The starting design was a nanobody of 112 residues, and its target was a DUF86 domain-containing protein from Cyanophyceae.

Target sequence: MNRDKSSLLDIFNAANRVLQFAKGMDKSVLATNEEKQSAILYQIIIIGEATKRLSPEFRSQYPEIPWKDIAGMRDILVHQYDKINATTLWDVVEKDIPELLELLNCLFPDFR

Starting nanobody: EVQLVESGGGLVQAGGSLRLSCVASGIDSSIEHMAWYRQPPGNERDWVATITRRTIIYADSVKGRFTVSRDNAKNTLYLQMNSLEPEDTATYYCWDMKTQIWGQGTLVTVSS

Backbone model:
């Protein structure tokens, strides 16, 4: 598996771990569970770093994908001193991560 | 099943404007993650713009001239095309990333 394929797999696995970590939670429960917030943030950092490892050639084949926004997903969650915005975190978990997984499954059905 | 129908194409002189529409219909149809593509005569289909829940990105060739928007109440995606040039002549398609369904296309012809 080349580096781009391995990086895609890392993105996919980290996104699935976000959903697994948040399973059974709602917004209010997640907002008070700092351990889960940190665990989910770590997975989002993995998504960003793996996206940055994708070759420029690979990203240019899929210009329709918002690679910059995927790579910077951590930045919308973290303020000063790595404080997590719990409302935005819930939004990412509930909407952005499932949307990312649908995108990956649709465009790269064979990499899993 | 989701269906996508584009409209609003036609003949326009260079420097002119057109507004394309893409109406999504069907059970659970959504316009949250969509793209516009175009196919110039005799050429491959080119990406024009992507709209997601958080961002809109454009191909460099249309940035500043084309604007994507959506009307969730009408389940309709729009492409406002300004300052049209003969190179913009193409059949324009909308595409739903979630279902990978294409519309039938609408022809835009820009005369000099």
């Amino acid at each position: 598996m080349n580096r781009d394929k391995s990086s895609l797999l890392d993105i996919f696995n980290a996104a699935n771990r976000v959903l697994q970590f948040a399973k059974g939670m709602d917004k209010s429960v997640l907002a008070t569970n700092e351990e889960k917030q940190s665990a989910i943030l770590y997975q989002i950092i993995i998504i960003g770093e793996a996206t940055k490892r994708l070759s420029p050639e690979f990203r240019s084949q899929y210009p329709e994908i918002p690679w910059k926004d995927i790579a910077g997903m951590r930045d919308i969650l973290v303020h000063q001193y790595d404080k997590i915005n719990a409302t935005t975190l819930w939004d990412v978990v509930e909407k952005d991560i499932p949307e990312l997984l649908e995108l990956l499954n649709c465009l790269f059905p064979d990499f899993r | 099943e989701v269906q996508l129908v584009e409209s609003g194409g036609g003949l326009v002189q260079a420097g002119g404007s057109l507004r394309l529409s893409c109406v999504a219909s069907g059970i659970d149809s959504s316009i949250e993650h969509m793209a516009w593509y175009r196919q110039p005569p005799g050429n491959e289909r080119d990406w024009v713009a992507t709209i997601t829940r958080r961002t809109i990105i454009y191909a460099d060739s249309v940035k500043g001239r084309f604007t994507v928007s959506r009307d969730n109440a009408k389940n309709t995606l729009y492409l406002q095309m300004n300052s049209l040039e003969p190179e913009d002549t193409a059949t324009y398609y909308c595409w739903d990333m979630k279902t990978q369904i294409w519309g039938q296309g609408t022809l835009v012809t820009v005369s000099s």

All the structures and outcomes here came from computation, and none from measurement. Numbering is sequential along each chain, not by an antibody scheme.

The nanobody sat across a loop and neighboring helices. Its framework residues Tyr37 and Trp47 met the target's loop at Pro63 and Glu64. From CDR2, Arg53 and Arg54 formed salt bridges with the target's Asp91 and Asp96. CDR1 lay by the target's Glu99, and CDR3 rested on its Glu102, Leu103 and Cys106. This was our first baseline, and each variant was built on the best design so far.

## Thr52Ile

We began in CDR2, where Thr52 only grazed the target's Pro66 and Glu99. One would expect the Thr52Ile variant to bind far more weakly than the baseline. It had no reliable pose, so contacts offered no explanation, though the site may need a small or polar side chain.

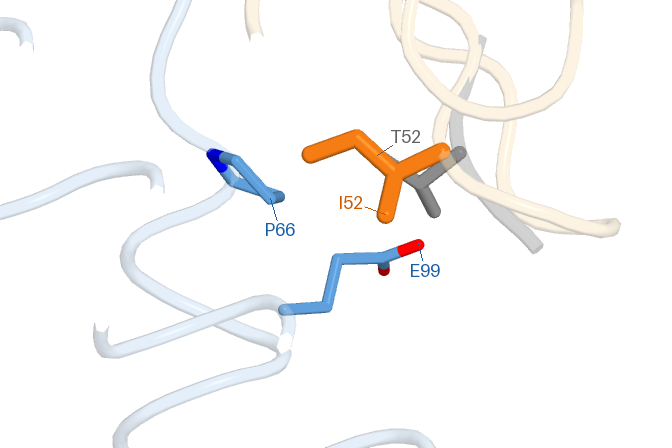
Thr52Ile laid onto the baseline pose near Pro66 and Glu99, with the old side chain gray, the new one orange and target residues blue. Dashes in these pictures mark polar contacts in a single prediction; the text goes by what most predictions agree on, which may be fewer bonds.

## His33Phe + Ile56Thr

His33, in CDR1, rested against the target's Glu99, while Ile56, in CDR2, made no lasting contact. There was reason to expect stronger binding from His33Phe + Ile56Thr, and it became the baseline. Phe33 reached the target's Glu102 and Leu103 as well as Glu99, Thr56 stayed clear, and the nanobody's Arg53 traded a salt bridge with Asp91 for one with Glu102. Nonpolar packing on Leu103 plausibly helped, but the two mutations were not separated.

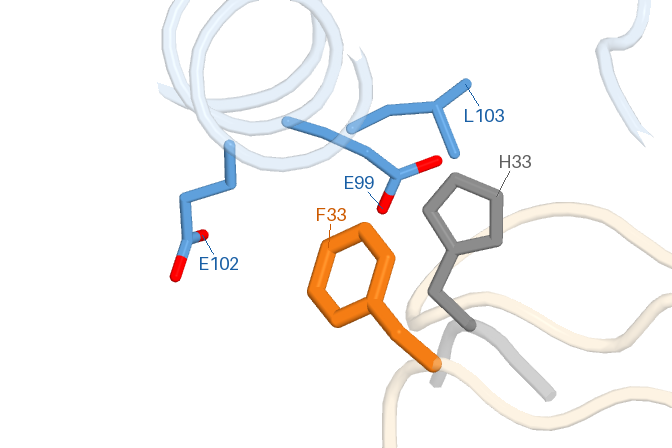
His33Phe beside the target's Glu99, Glu102 and Leu103.

## Arg53Thr

Besides its salt bridge to the target's Glu102, Arg53 now lay against Glu99 and made a backbone hydrogen bond to it. The model said Arg53Thr weakened the interface. Threonine kept the backbone bond and added another hydrogen bond to Glu99, which apparently could not replace a long, positive side chain on this acidic surface.

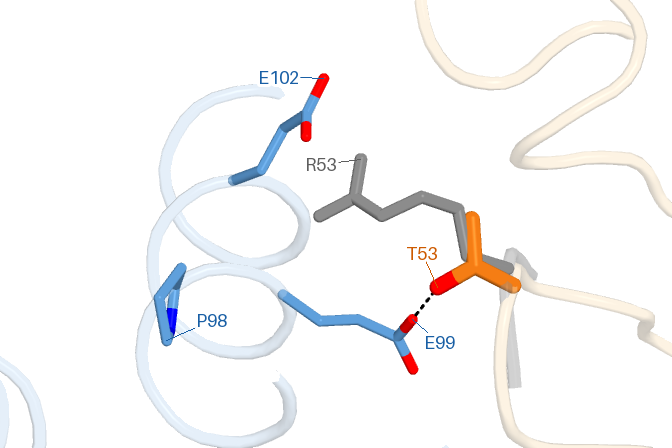
Arg53Thr with the target's Pro98, Glu99 and Glu102.

## Arg54Ile

Next door, Arg54 formed a salt bridge with the target's Asp96 and a backbone hydrogen bond to Glu99, while sitting close to the like-charged Lys95. The predicted affinity with Arg54Ile trailed the baseline's by a wide margin. No dependable pose emerged. The salt bridge probably mattered more than any repulsion from Lys95.

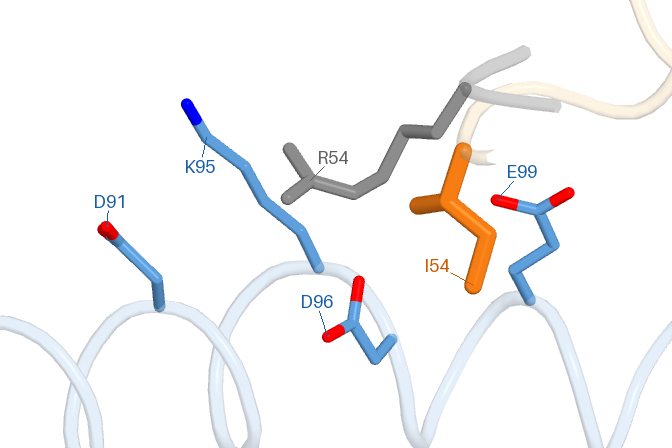
Arg54Ile with the target's Asp91, Lys95, Asp96 and Glu99.

## Arg53Val

Arg53Val returned to the arginine that contacted the target's Glu99 and Glu102. For this variant, the modelled association was heavily disfavored, and its placement was uncertain. Valine resembles threonine in shape but lacks the hydroxyl, so it presumably gave up the charge with nothing polar in return.

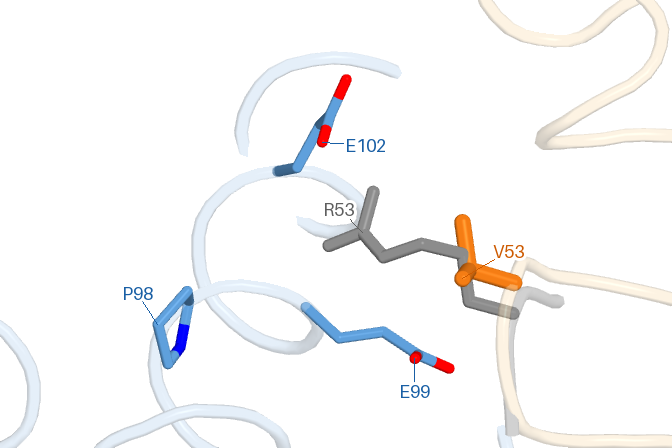
Arg53Val with the target's Pro98, Glu99 and Glu102.

## Phe33Leu

Back in CDR1, Phe33 lay on the target's Glu99, Glu102 and Leu103. The computed verdict on Phe33Leu was an improved binder, and it became the baseline. Leucine still covered Glu99 and Leu103. Elsewhere, the nanobody's Thr55 gained a hydrogen bond to Asp69 and its Trp95 met Cys106, although the Thr52 bond to Glu99 and the Arg53 bridge to Glu102 were lost. A smaller nonpolar side chain may have let the surfaces settle together.

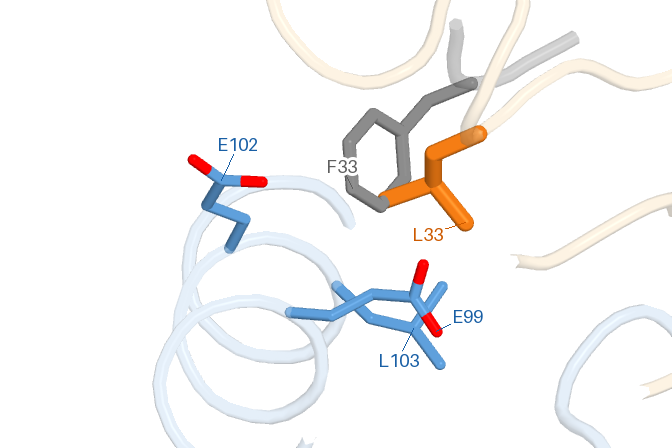
Phe33Leu beside the target's Glu99, Glu102 and Leu103.

## Ile57Tyr

Ile57, in CDR2, nestled against the target's loop at Glu64 and Pro66. One would expect Ile57Tyr to bind much more weakly than the baseline. Tyrosine added contact with the loop's Ile65 and a hydrogen bond to the Glu64 backbone, but the nanobody lost its newly gained contacts with Asp69 and Cys106. The ring may have been too bulky for the rest to seat properly.

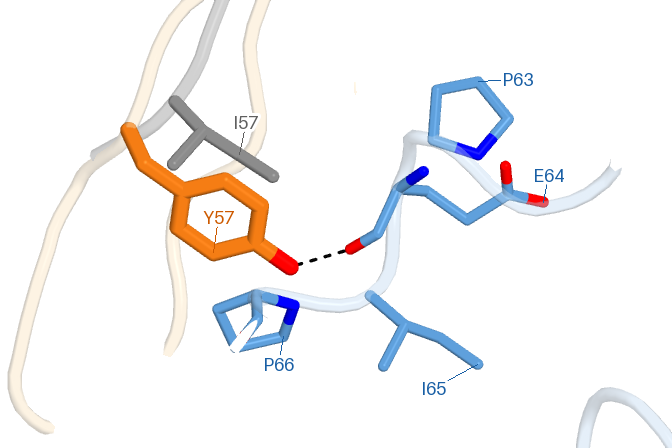
Ile57Tyr against the target's loop from Pro63 to Pro66.

## Ile57Asp

Ile57Asp replaced the same isoleucine over the target's Glu64 and Pro66. There was reason to expect far weaker binding. Aspartate made no persistent contact, and the nanobody's Trp95 and Gln100 both left Cys106. A short, negative side chain seemed poorly suited to covering a proline beside a glutamate.

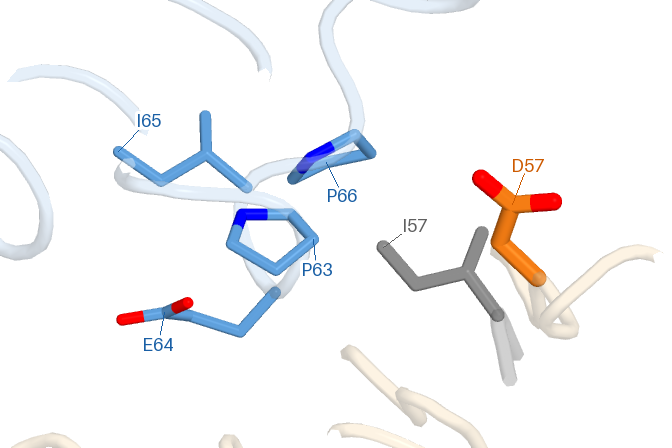
Ile57Asp against the target's loop from Pro63 to Pro66.

## Gln100Arg

In CDR3, Gln100 leaned on the target's Cys106. The model said Gln100Arg strengthened the interface, so it was carried forward. Arginine kept that contact, reached the target's Pro109 and hydrogen-bonded to the Asn105 backbone, while the nanobody's Met97 picked up Leu107. Better coverage of this helix end was a likely reason.

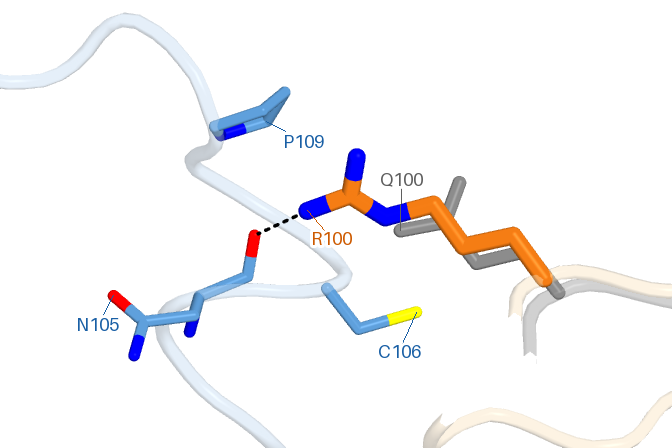
Gln100Arg with the target's Asn105, Cys106 and Pro109.

## Leu33Tyr + Ile57Tyr

In this baseline, Leu33 touched the target's Glu99, Glu102 and Leu103, and Ile57 touched Glu64 and Pro66. The predicted affinity with Leu33Tyr + Ile57Tyr fell far below the baseline's. The pose shifted: Tyr33 hydrogen-bonded to Glu102 and reached Cys106, Tyr57 kept only Pro66, and Arg54 lost its salt bridge to the target's Asp96. Since Ile57Tyr had already fared badly alone, the effect of Tyr33 remained unclear.

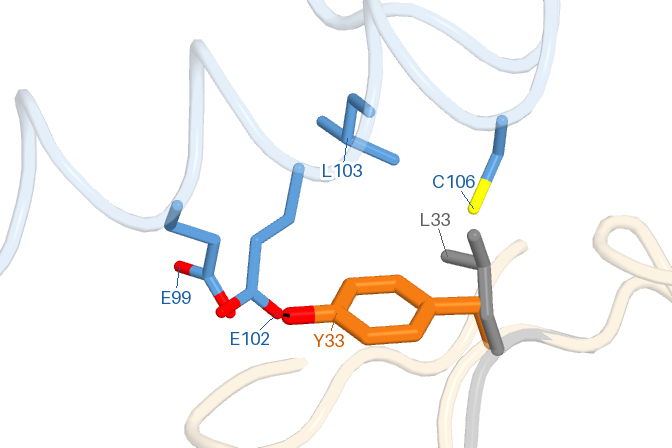
Leu33Tyr with the target's Glu99, Glu102, Leu103 and Cys106, the old binder laid onto the new pose.

## Thr52Arg

Thr52Arg revisited the threonine that just brushed the target's Pro66 and Glu99. Its modelled association was strongly disfavored, with no trustworthy pose. Despite the acids nearby, arginine did as poorly as isoleucine had, suggesting little room for a larger side chain.

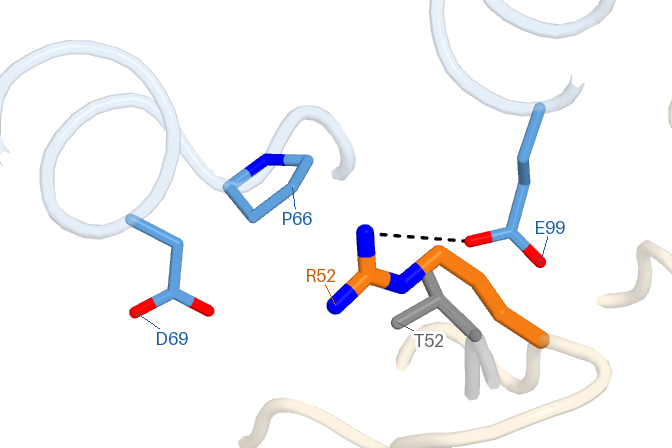
Thr52Arg near the target's Pro66, Asp69 and Glu99.

## Arg54Gly

Arg54 lay against the target's Asp96 and formed a salt bridge with it. The computed verdict on Arg54Gly was a severely impaired binder. It could not be placed with confidence. Glycine may have loosened CDR2, but the lost charge, shared with Arg54Ile, was the simpler explanation.

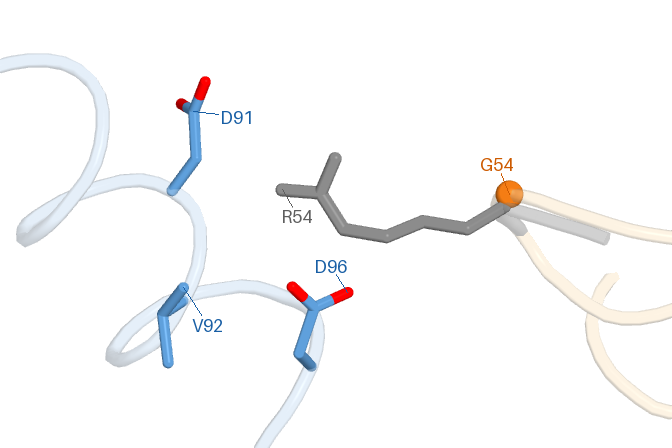
Arg54Gly laid onto the baseline pose near the target's Asp91, Val92 and Asp96.

## Glu32Arg + Lys98Glu

Glu32, in CDR1, scarcely reached the target's Glu99, while Lys98, in CDR3, formed a salt bridge with Glu102. One would expect Glu32Arg + Lys98Glu to bind more weakly than the baseline. Arg32 remained marginal, Glu98 put a negative charge beside Glu102, and the nanobody's Met97 lost Leu107. Repulsion was the likely culprit, though neither mutation was tested alone.

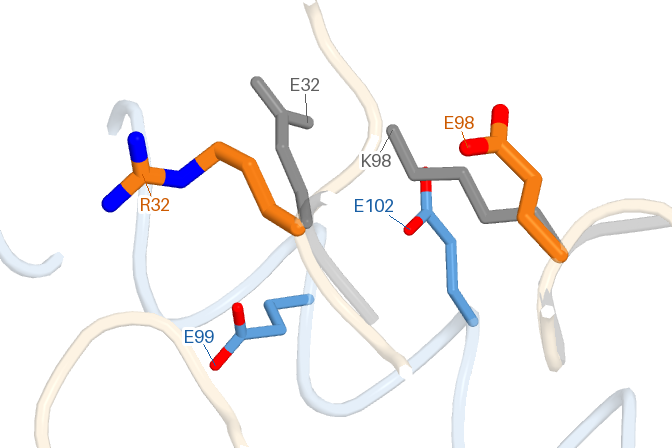
Glu32Arg + Lys98Glu with the target's Glu99 and Glu102.

## Leu33His

Leu33His restored the starting residue where leucine covered the target's Glu99, Glu102 and Leu103. There was reason to expect much weaker binding. Histidine hydrogen-bonded to Glu99 but left the other two, and the nanobody's Trp95 and Met97 came off Leu107. With Thr56 still present, this isolated position 33 and suggested that nonpolar packing outweighed a hydrogen bond there.

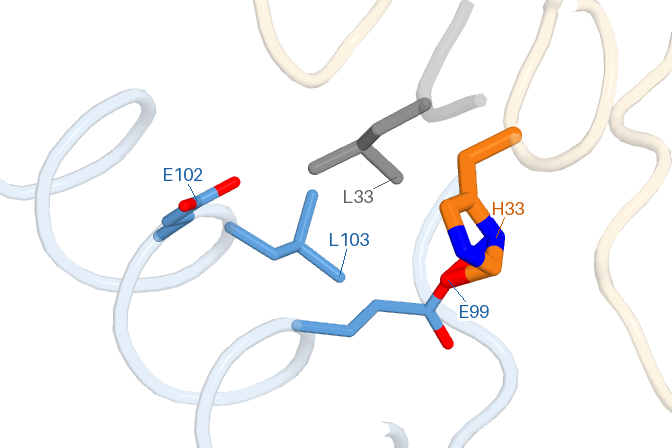
Leu33His beside the target's Glu99, Glu102 and Leu103.

## Met97Tyr + Arg100His

In CDR3, Met97 covered the target's Leu103 and Leu107, while Arg100 contacted Asn105, Cys106 and Pro109. The model said Met97Tyr + Arg100His left the interface about as strong as before, so the baseline stayed. Tyr97 kept both leucines and added Cys106, whereas His100 touched only Cys106. Either both mutations were tolerated or their effects cancelled.

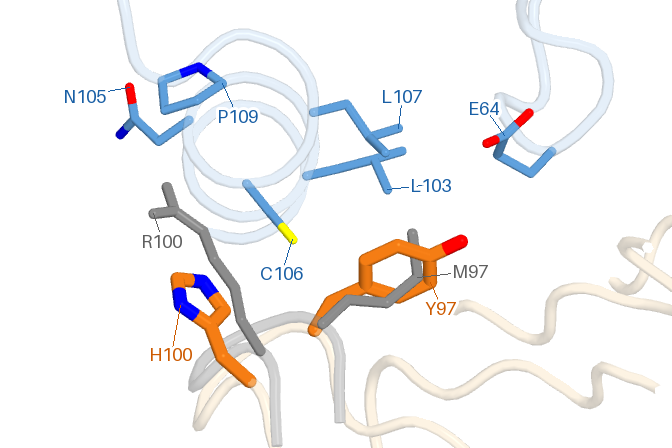
Met97Tyr + Arg100His with the target's Leu103, Asn105, Cys106, Leu107 and Pro109.

## Arg100Ile

Arg100Ile replaced the arginine that hydrogen-bonded to the target's Asn105 backbone and lay over Cys106 and Pro109. Its predicted affinity exceeded the baseline's, and it was kept. Isoleucine touched only Cys106, so the contacts did not explain the gain. Perhaps both arginine's long stem and isoleucine offered more nonpolar surface than glutamine, with isoleucine avoiding the cost of shielding a charge from water.

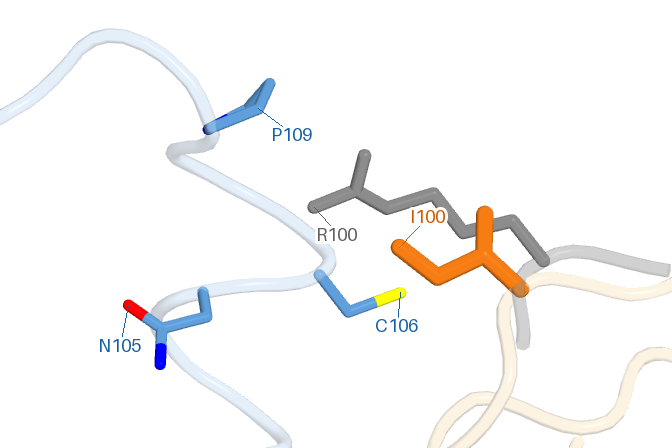
Arg100Ile with the target's Asn105, Cys106 and Pro109.

## What the target wanted

That last variant was the best overall, differing from the start by His33Leu + Ile56Thr + Gln100Ile. It was predicted to bind far better, with a confidently modelled interface.

Final nanobody: EVQLVESGGGLVQAGGSLRLSCVASGIDSSIELMAWYRQPPGNERDWVATITRRTTIYADSVKGRFTVSRDNAKNTLYLQMNSLEPEDTATYYCWDMKTIIWGQGTLVTVSS

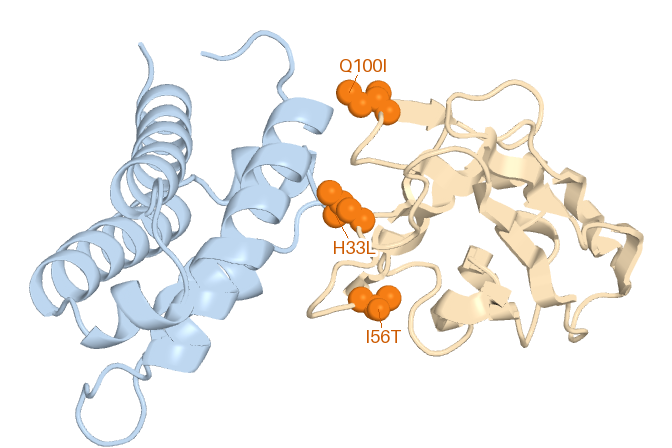
The final complex, with the target pale blue, the nanobody pale orange and side chains that differ from the start as orange spheres.

The predictions favored positive charge facing the target's acids, above all Arg53 and Arg54, which ended up paired with Asp91 and Asp96. Lysine at 98, beside the target's Glu102, also appeared worth keeping. Over the target's Leu103, Cys106 and Leu107 they favored nonpolar side chains: leucine at 33 and isoleucine at 100, alongside Trp95 and Met97. At the target's loop they favored isoleucine at 57, supported by the untested Tyr37, Trp47 and Thr50.

They disfavored enlarging Thr52, removing either CDR2 arginine, histidine at 33, tyrosine or aspartate at 57, and probably an acid at 98. An extra hydrogen bond did not make up for disturbed packing or a lost salt bridge.